Scientist: The target is a four helix bundle protein, with this sequence: MHGENPLRTRRKQFALRVMKLVDALPNTRAGDVIGRQVLRAATSVGANYRAAKRGRSRAEFCAKLGIVEEACDECSYWLELLCESGMVAAEALDDLMREANEVTAMVVASIRTARD

The starting binder is a nanobody, numbered sequentially along its chain: QVKLQESGGGLVQPGGSLRLSCASSVPMEDVVAMGWYRQAPGKQRELVAGIFSKGDADYADSVKGRFTISRDDAKNTVFLQMNSLTTEDTAVYYCNAFVAIDFLAGNYWGQGTQVTVSS

The two are predicted to dock like this:
Amino acid sequence: MHGENPLRTRRKQFALRVMKLVDALPNTRAGDVIGRQVLRAATSVGANYRAAKRGRSRAEFCAKLGIVEEACDECSYWLELLCESGMVAAEALDDLMREANEVTAMVVASIRTARD
Amino acid sequence: QVKLQESGGGLVQPGGSLRLSCASSVPMEDVVAMGWYRQAPGKQRELVAGIFSKGDADYADSVKGRFTISRDDAKNTVFLQMNSLTTEDTAVYYCNAFVAIDFLAGNYWGQGTQVTVSS
């Protein structure tokens, strides 16, 4: 009867939305290359975040979260490129790009909190 | 909402023992680290002991060998076993958790439990 809100799995929802986006890209060389890159980066975000939570120290958490931050920034870059190239309509990407930027901001804030 | 509930404080004689518990409202898989801080009247809050998700523990020098921190993931609970207590251990003890959920990390605090060591 319950099953409230899946927002606690934002990293999974983000990766799944990127998968759906990639499956919808045009069957062109640029679409193929960018699709592989954004999907790799998007799945790397979740995997490395899980690894960070299982760290043995605050330093290890911060180091792993640094990898997550890099992957998030890379995701944002590829999504911007899909939008600016006209390969995907801006309105189809708006929410996903906003999510990528929000995840980046949260990761940066989490690193700061861990260092305090 | 992350909530921490401390228990086990009280009055004890010097040389005695107490066991503090801190129950977390979130699963321990989301808890990167938990620990205990204490604050005596007129003093700054200080770290007593901390434990990470893999079980590594860290202790303040003043409690090494007397205090032991442990965790029970099935109960979402961290324990502080305090032995050989002295009057200098009198303080309010606060549970702290560093929790990471969906890219958000934060420090959360319990309301504190009083430990009083006196004759």

Colleague: Every structure and effect described here is a model's prediction rather than a measurement.

Scientist: Were the binder to carry leucine in place of Phe52, in CDR2, how would it fare against its parent, the starting design?

Colleague: Likely worse. The change trades an aromatic ring for a smaller, branched side chain. Neither design is placed reliably on the target, so no contact explains the loss.

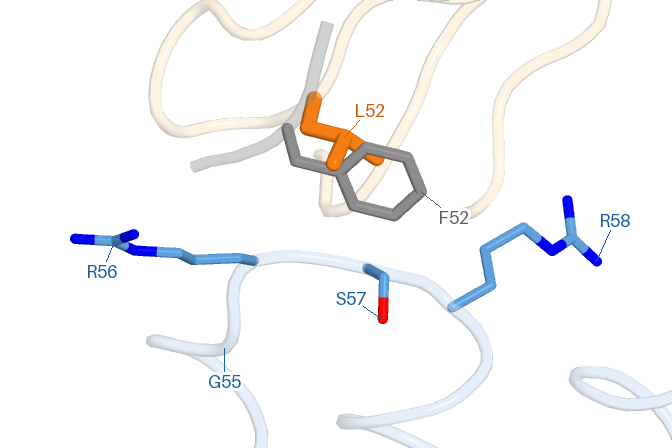
Leucine in place of binder Phe52 near target Arg56, Ser57 and Arg58, with the old side chain gray, the new one orange and target residues blue. Only one of the repeated predictions is pictured each time, with dashes for its possible hydrogen bonds; a bond that most other predictions lack is treated as absent in the text.

Scientist: How would you class tyrosine in place of Phe98, in CDR3: stronger, weaker or unchanged?

Colleague: Weaker, by prediction. Tyrosine adds a polar hydroxyl to the ring, but with the pose still uncertain, I can't say what that group meets.

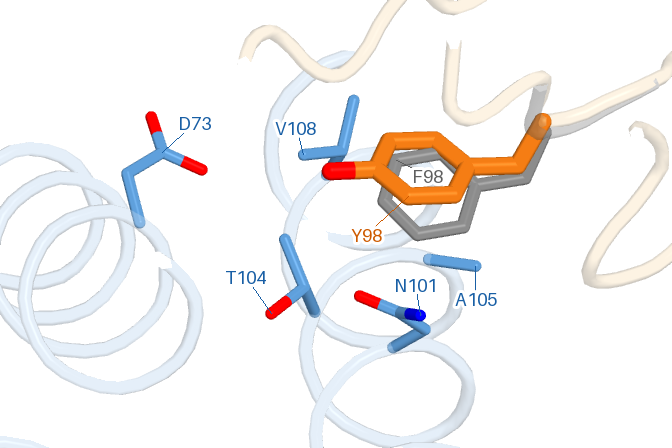
Tyrosine in place of binder Phe98, with the parent laid onto the mutant's pose near target Asp73, Asn101 and Thr104.

Scientist: Is the mutant with serine in place of Asp30, in CDR1, a stronger or weaker binder than the parent?

Colleague: It is predicted to be weaker. The change removes a negative charge, though neither model is settled enough to identify a partner for it.

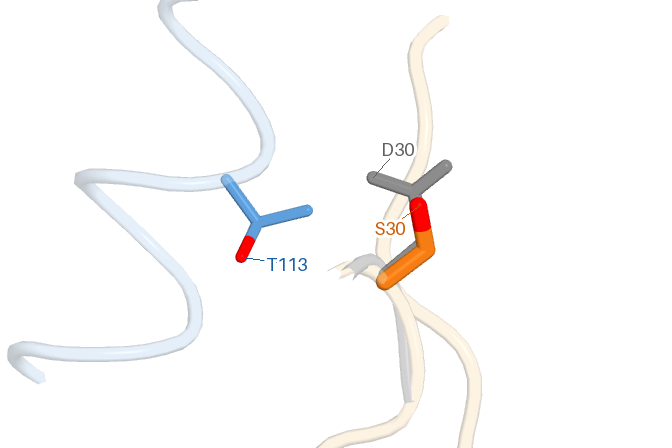
Serine in place of binder Asp30, with the parent laid onto the mutant's pose near target Thr113.

Scientist: Does glycine in place of Ala105, in CDR3, make the binder less effective?

Colleague: Yes, less effective in the model. Glycine removes a methyl group and frees the backbone. That may loosen the loop, but there is no dependable pose to check this against.

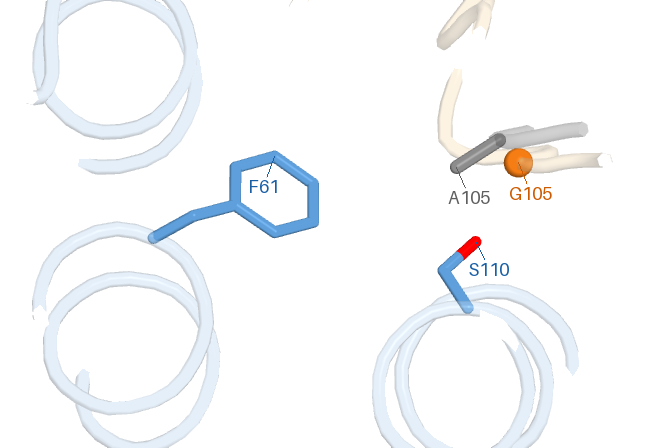
Glycine in place of binder Ala105, with target Phe61 and Ser110.

Scientist: Can you tell me whether glutamate in place of Val32, in CDR1, improves affinity?

Colleague: No, predicted affinity drops. A compact hydrophobic side chain becomes longer and charged. Its surroundings are uncertain in both designs, so the cause stays open.

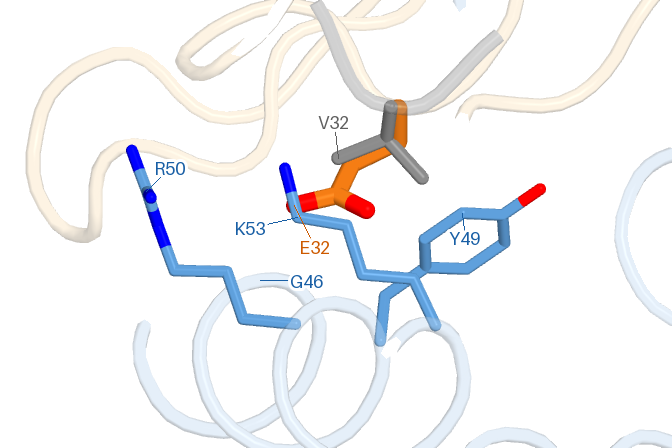
Glutamate in place of binder Val32, with the parent laid onto the mutant's pose near target Tyr49, Arg50 and Lys53.

Scientist: How would the binder fare with glutamate in place of Asn107, in CDR3?

Colleague: Likely worse than the parent. An acid replaces a neutral amide, and again there are no trustworthy contacts to compare.

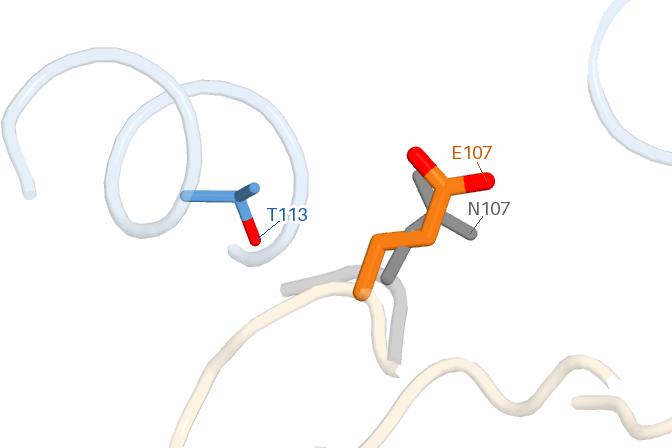
Glutamate in place of binder Asn107, with the parent laid onto the mutant's pose near target Thr113.

Scientist: Where does serine in place of Ala100, in CDR3, fall: stronger, weaker or unchanged?

Colleague: Weaker, as computed on this parent. Serine adds a hydroxyl that could form a hydrogen bond, but the binder has no well-defined position that would reveal a partner.

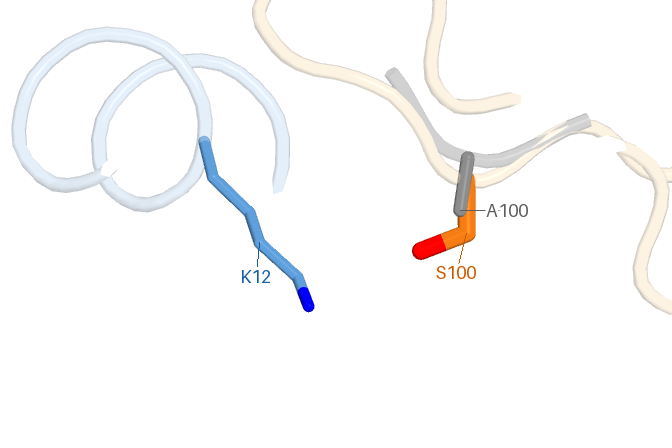
Serine in place of binder Ala100, with the parent laid onto the mutant's pose near target Lys12.

Scientist: Is the binder stronger or weaker with glutamine in place of Phe98?

Colleague: Weaker, the model suggests. A flexible polar amide replaces the CDR3 ring, and the pose remains unresolved. The starting design is still the parent.

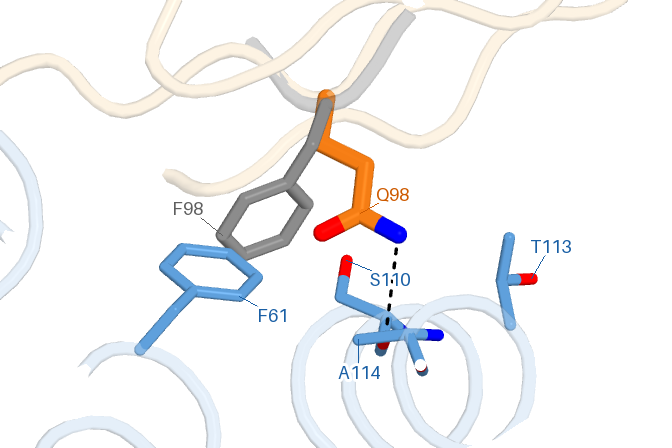
Glutamine in place of binder Phe98, with the parent laid onto the mutant's pose near target Phe61, Thr113 and Ala114.

Scientist: Does leucine in place of Phe98 make the binder less effective?

Colleague: No, it is predicted to be far more effective. The binder now takes a well-defined position, with Leu98 resting against target Arg58, Phe61 and Ala114. Since phenylalanine, tyrosine and glutamine all do worse, I infer that this patch suits a hydrophobic side chain less bulky than an aromatic ring. This mutant becomes the parent.

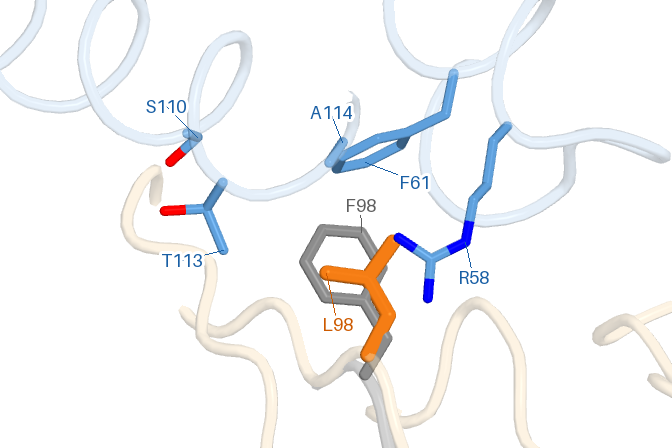
Leucine in place of binder Phe98, with target Arg58, Phe61 and Ala114.

Scientist: Does glutamate in place of Ala33, in CDR1, improve affinity?

Colleague: Yes, predicted affinity improves. Alanine makes no consistent contact, whereas the longer, negative glutamate forms a salt bridge with target Arg58. Binder Asn107 loses its packing against target Thr113, but the new charge pair appears to outweigh that. Glu33 is carried forward with Leu98.

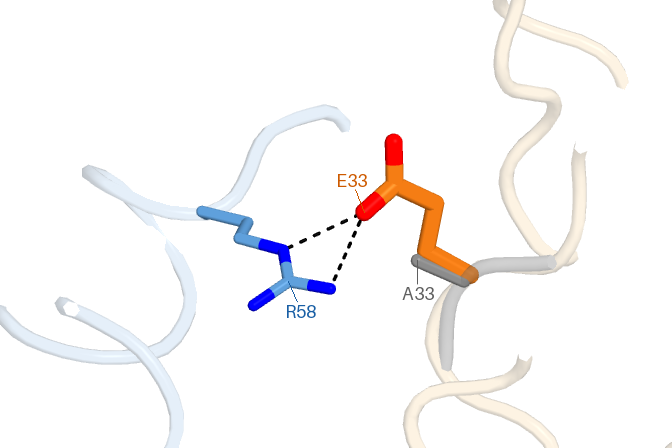
Glutamate in place of binder Ala33, with target Arg58.

Scientist: Were this parent to carry serine in place of Ala100, how would it fare?

Colleague: Likely better. Like alanine, serine lies against target Phe61 and hydrogen bonds through its backbone to target Lys53, but it adds a hydrogen bond to target Tyr49. The backbone of binder Ile101 also gains a bond to that tyrosine, and binder Phe103 picks up contact with target Val68.

The same change hurts the starting design, so the hydroxyl probably helps only once the loop is seated beside a partner. Ser100 joins the parent.

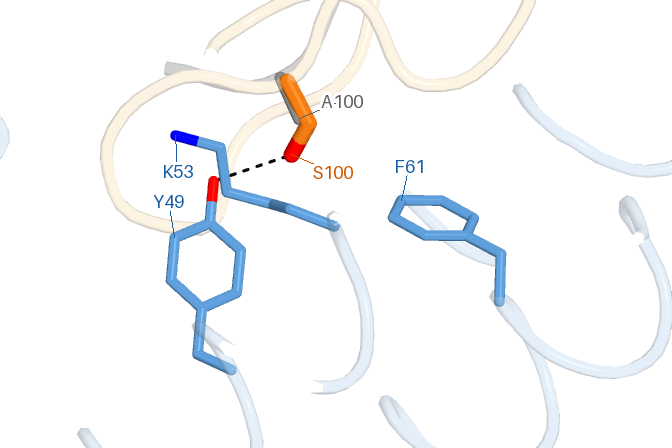
Serine in place of binder Ala100, with target Tyr49, Lys53 and Phe61.

Scientist: How would you class methionine in place of the binder's Ala105: stronger, weaker or unchanged?

Colleague: Far weaker, by prediction. Alanine sits against target Phe61 and Ser110, with its backbone hydrogen bonded to that serine. Methionine touches both and reaches target Thr113 and Ala114, but the hydrogen bond disappears, and binder Leu98 loses its hold on target Arg58, Phe61 and Ala114.

New contacts do appear, from binder Pro27 to target His2 and from binder Ser53 to the backbone of target Lys53 and Gly55. Even so, the larger side chain seems to displace more valuable packing. Ala105 stays.

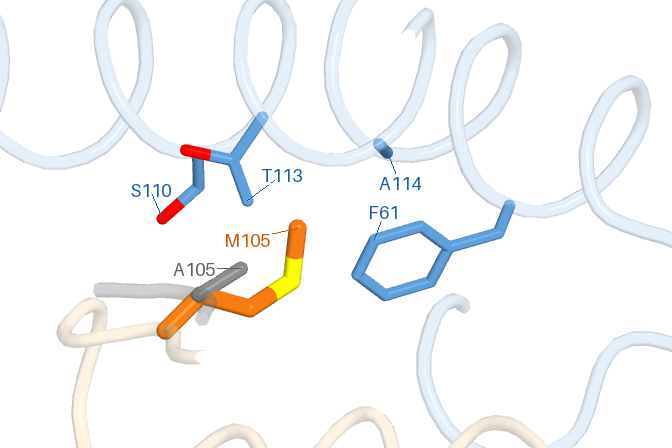
Methionine in place of binder Ala105, with target Phe61, Ser110, Thr113 and Ala114.

Scientist: Is the mutant with methionine in place of Ser100 a stronger or weaker binder?

Colleague: Neither, it is modelled about level with the parent. Methionine gives up serine's hydrogen bonds and instead packs against target Tyr49, Lys53, Phe61 and Leu65. Binder Ile101 loses its bond to target Tyr49, and binder Ala105 its contact with target Phe61. The broader packing may roughly repay those losses. The parent keeps serine.

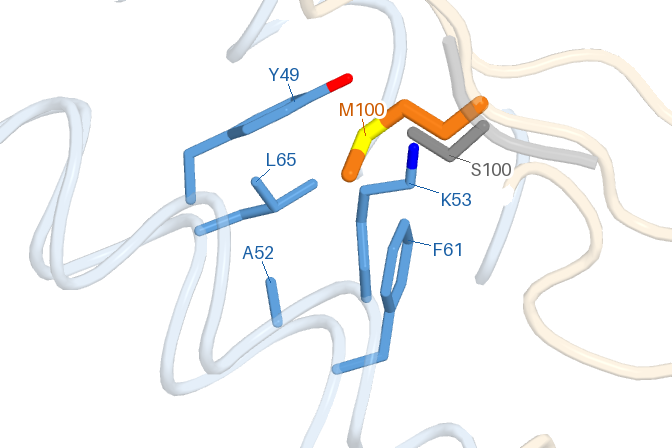
Methionine in place of binder Ser100, with target Tyr49, Lys53, Phe61 and Leu65.

Scientist: Does glutamine in place of Pro27, in CDR1, make the binder less effective?

Colleague: No, it is expected to be about equally effective. Neither residue keeps up a contact with the target, which may be why swapping a rigid ring for a flexible amide matters so little. Pro27 is retained.

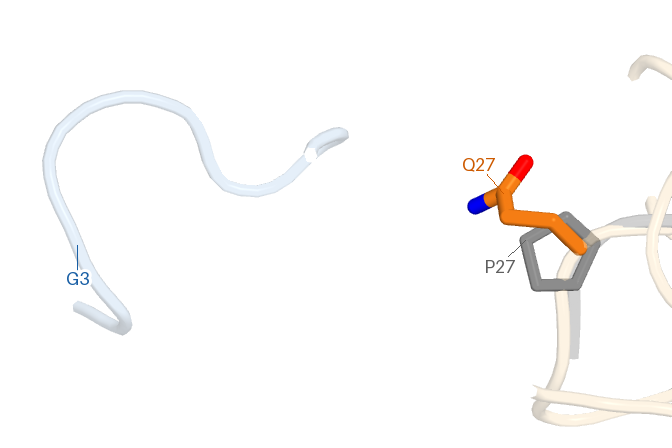
Glutamine in place of binder Pro27, with target Gly3.

Scientist: Does affinity improve with glutamine in place of the binder's Ala105?

Colleague: No, predicted affinity drops sharply. Alanine's fit against target Phe61 and Ser110 gives way to an uncertain pose for the whole binder. Glutamine, like methionine, is probably too long for this spot, and the parent stands.

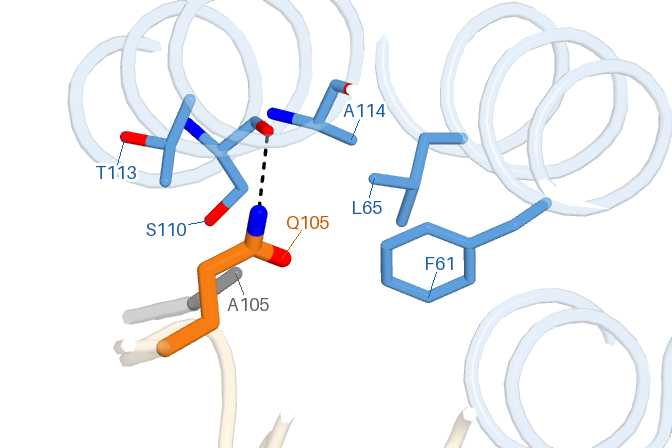
Glutamine in place of binder Ala105, with target Phe61, Leu65 and Ser110.

Scientist: How would the present parent fare with glycine in place of Ala105?

Colleague: Likely far worse. Without the methyl group, the binder can no longer be placed reliably. Crowding cannot explain this, so lost packing against target Phe61 and Ser110 or a floppier backbone is more plausible. Alanine stays, doing better than both the smaller and the larger replacements.

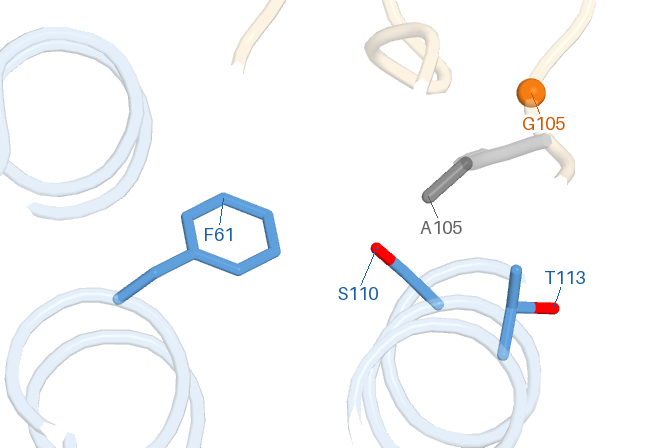
Glycine in place of binder Ala105, with target Phe61, Ser110 and Thr113.

Scientist: Where does methionine in place of Leu104, in CDR3, fall: stronger, weaker or unchanged?

Colleague: Essentially unchanged in the prediction. Both side chains are hydrophobic, similar in size, and lie against target Met106. The salt bridge from binder Asp30 to target Arg8 is lost with no clear net cost. The parent keeps leucine.

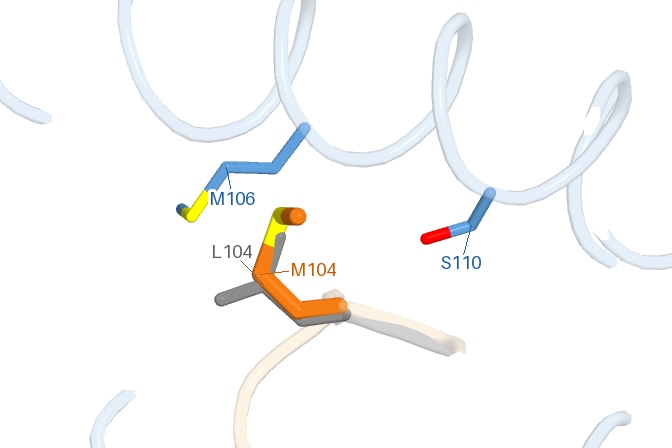
Methionine in place of binder Leu104, with target Met106 and Ser110.

Scientist: Is the binder stronger or weaker with serine in place of Phe103, in CDR3?

Colleague: Far weaker, according to the model. Phenylalanine nestles among target Arg11, Val45, Tyr49, Val68, Val103, Met106 and Val107, while its backbone hydrogen bonds to target Tyr49 and Ser110. With serine, no dependable pose remains. A small polar side chain presumably cannot fill this largely hydrophobic pocket between helices, so Phe103 stays.

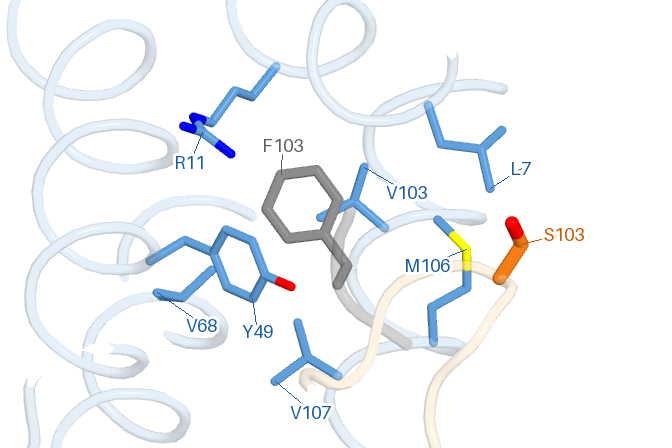
Serine in place of binder Phe103, with the mutant laid onto the parent's pose near target Tyr49, Val68, Val103, Met106 and Val107.

Scientist: Which design comes out best overall?

Colleague: The one with glutamate in place of Ala33, leucine in place of Phe98 and serine in place of Ala100. It is predicted to bind far better than the start, with a confidently modelled interface.

Its sequence is: QVKLQESGGGLVQPGGSLRLSCASSVPMEDVVEMGWYRQAPGKQRELVAGIFSKGDADYADSVKGRFTISRDDAKNTVFLQMNSLTTEDTAVYYCNALVSIDFLAGNYWGQGTQVTVSS

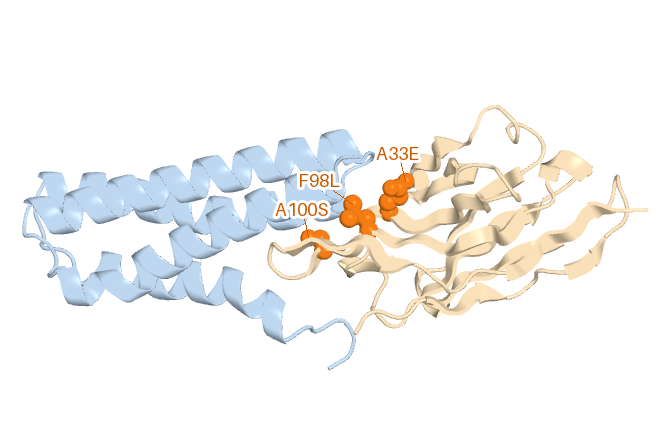
The whole final complex, with the target pale blue, the binder pale orange and side chains that differ from the start as orange spheres.

Scientist: What does this target want from a binder?

Colleague: The predictions favor a closely fitted CDR3. That means a large hydrophobic anchor like Phe103 between the target's helices, with leucine at binder position 98 and alanine at 105 against target Phe61. Once the loop is seated, binder position 100 can use either serine's hydrogen bond to target Tyr49 or methionine's packing, and 104 accepts leucine or methionine.

Around that core, they favor CDR1 acids facing the target's positive charges. Binder Glu33 pairs with target Arg58. In the final model, binder Glu29 and Asp30 also pair with target Arg8, and Asp30 with target Lys53, though the worth of those bridges is less certain.

They argue against the aromatic rings or glutamine at binder position 98, glycine or long side chains at 105, and a small polar residue at 103. They also disfavor gaining new contacts at the expense of the packing around binder Leu98.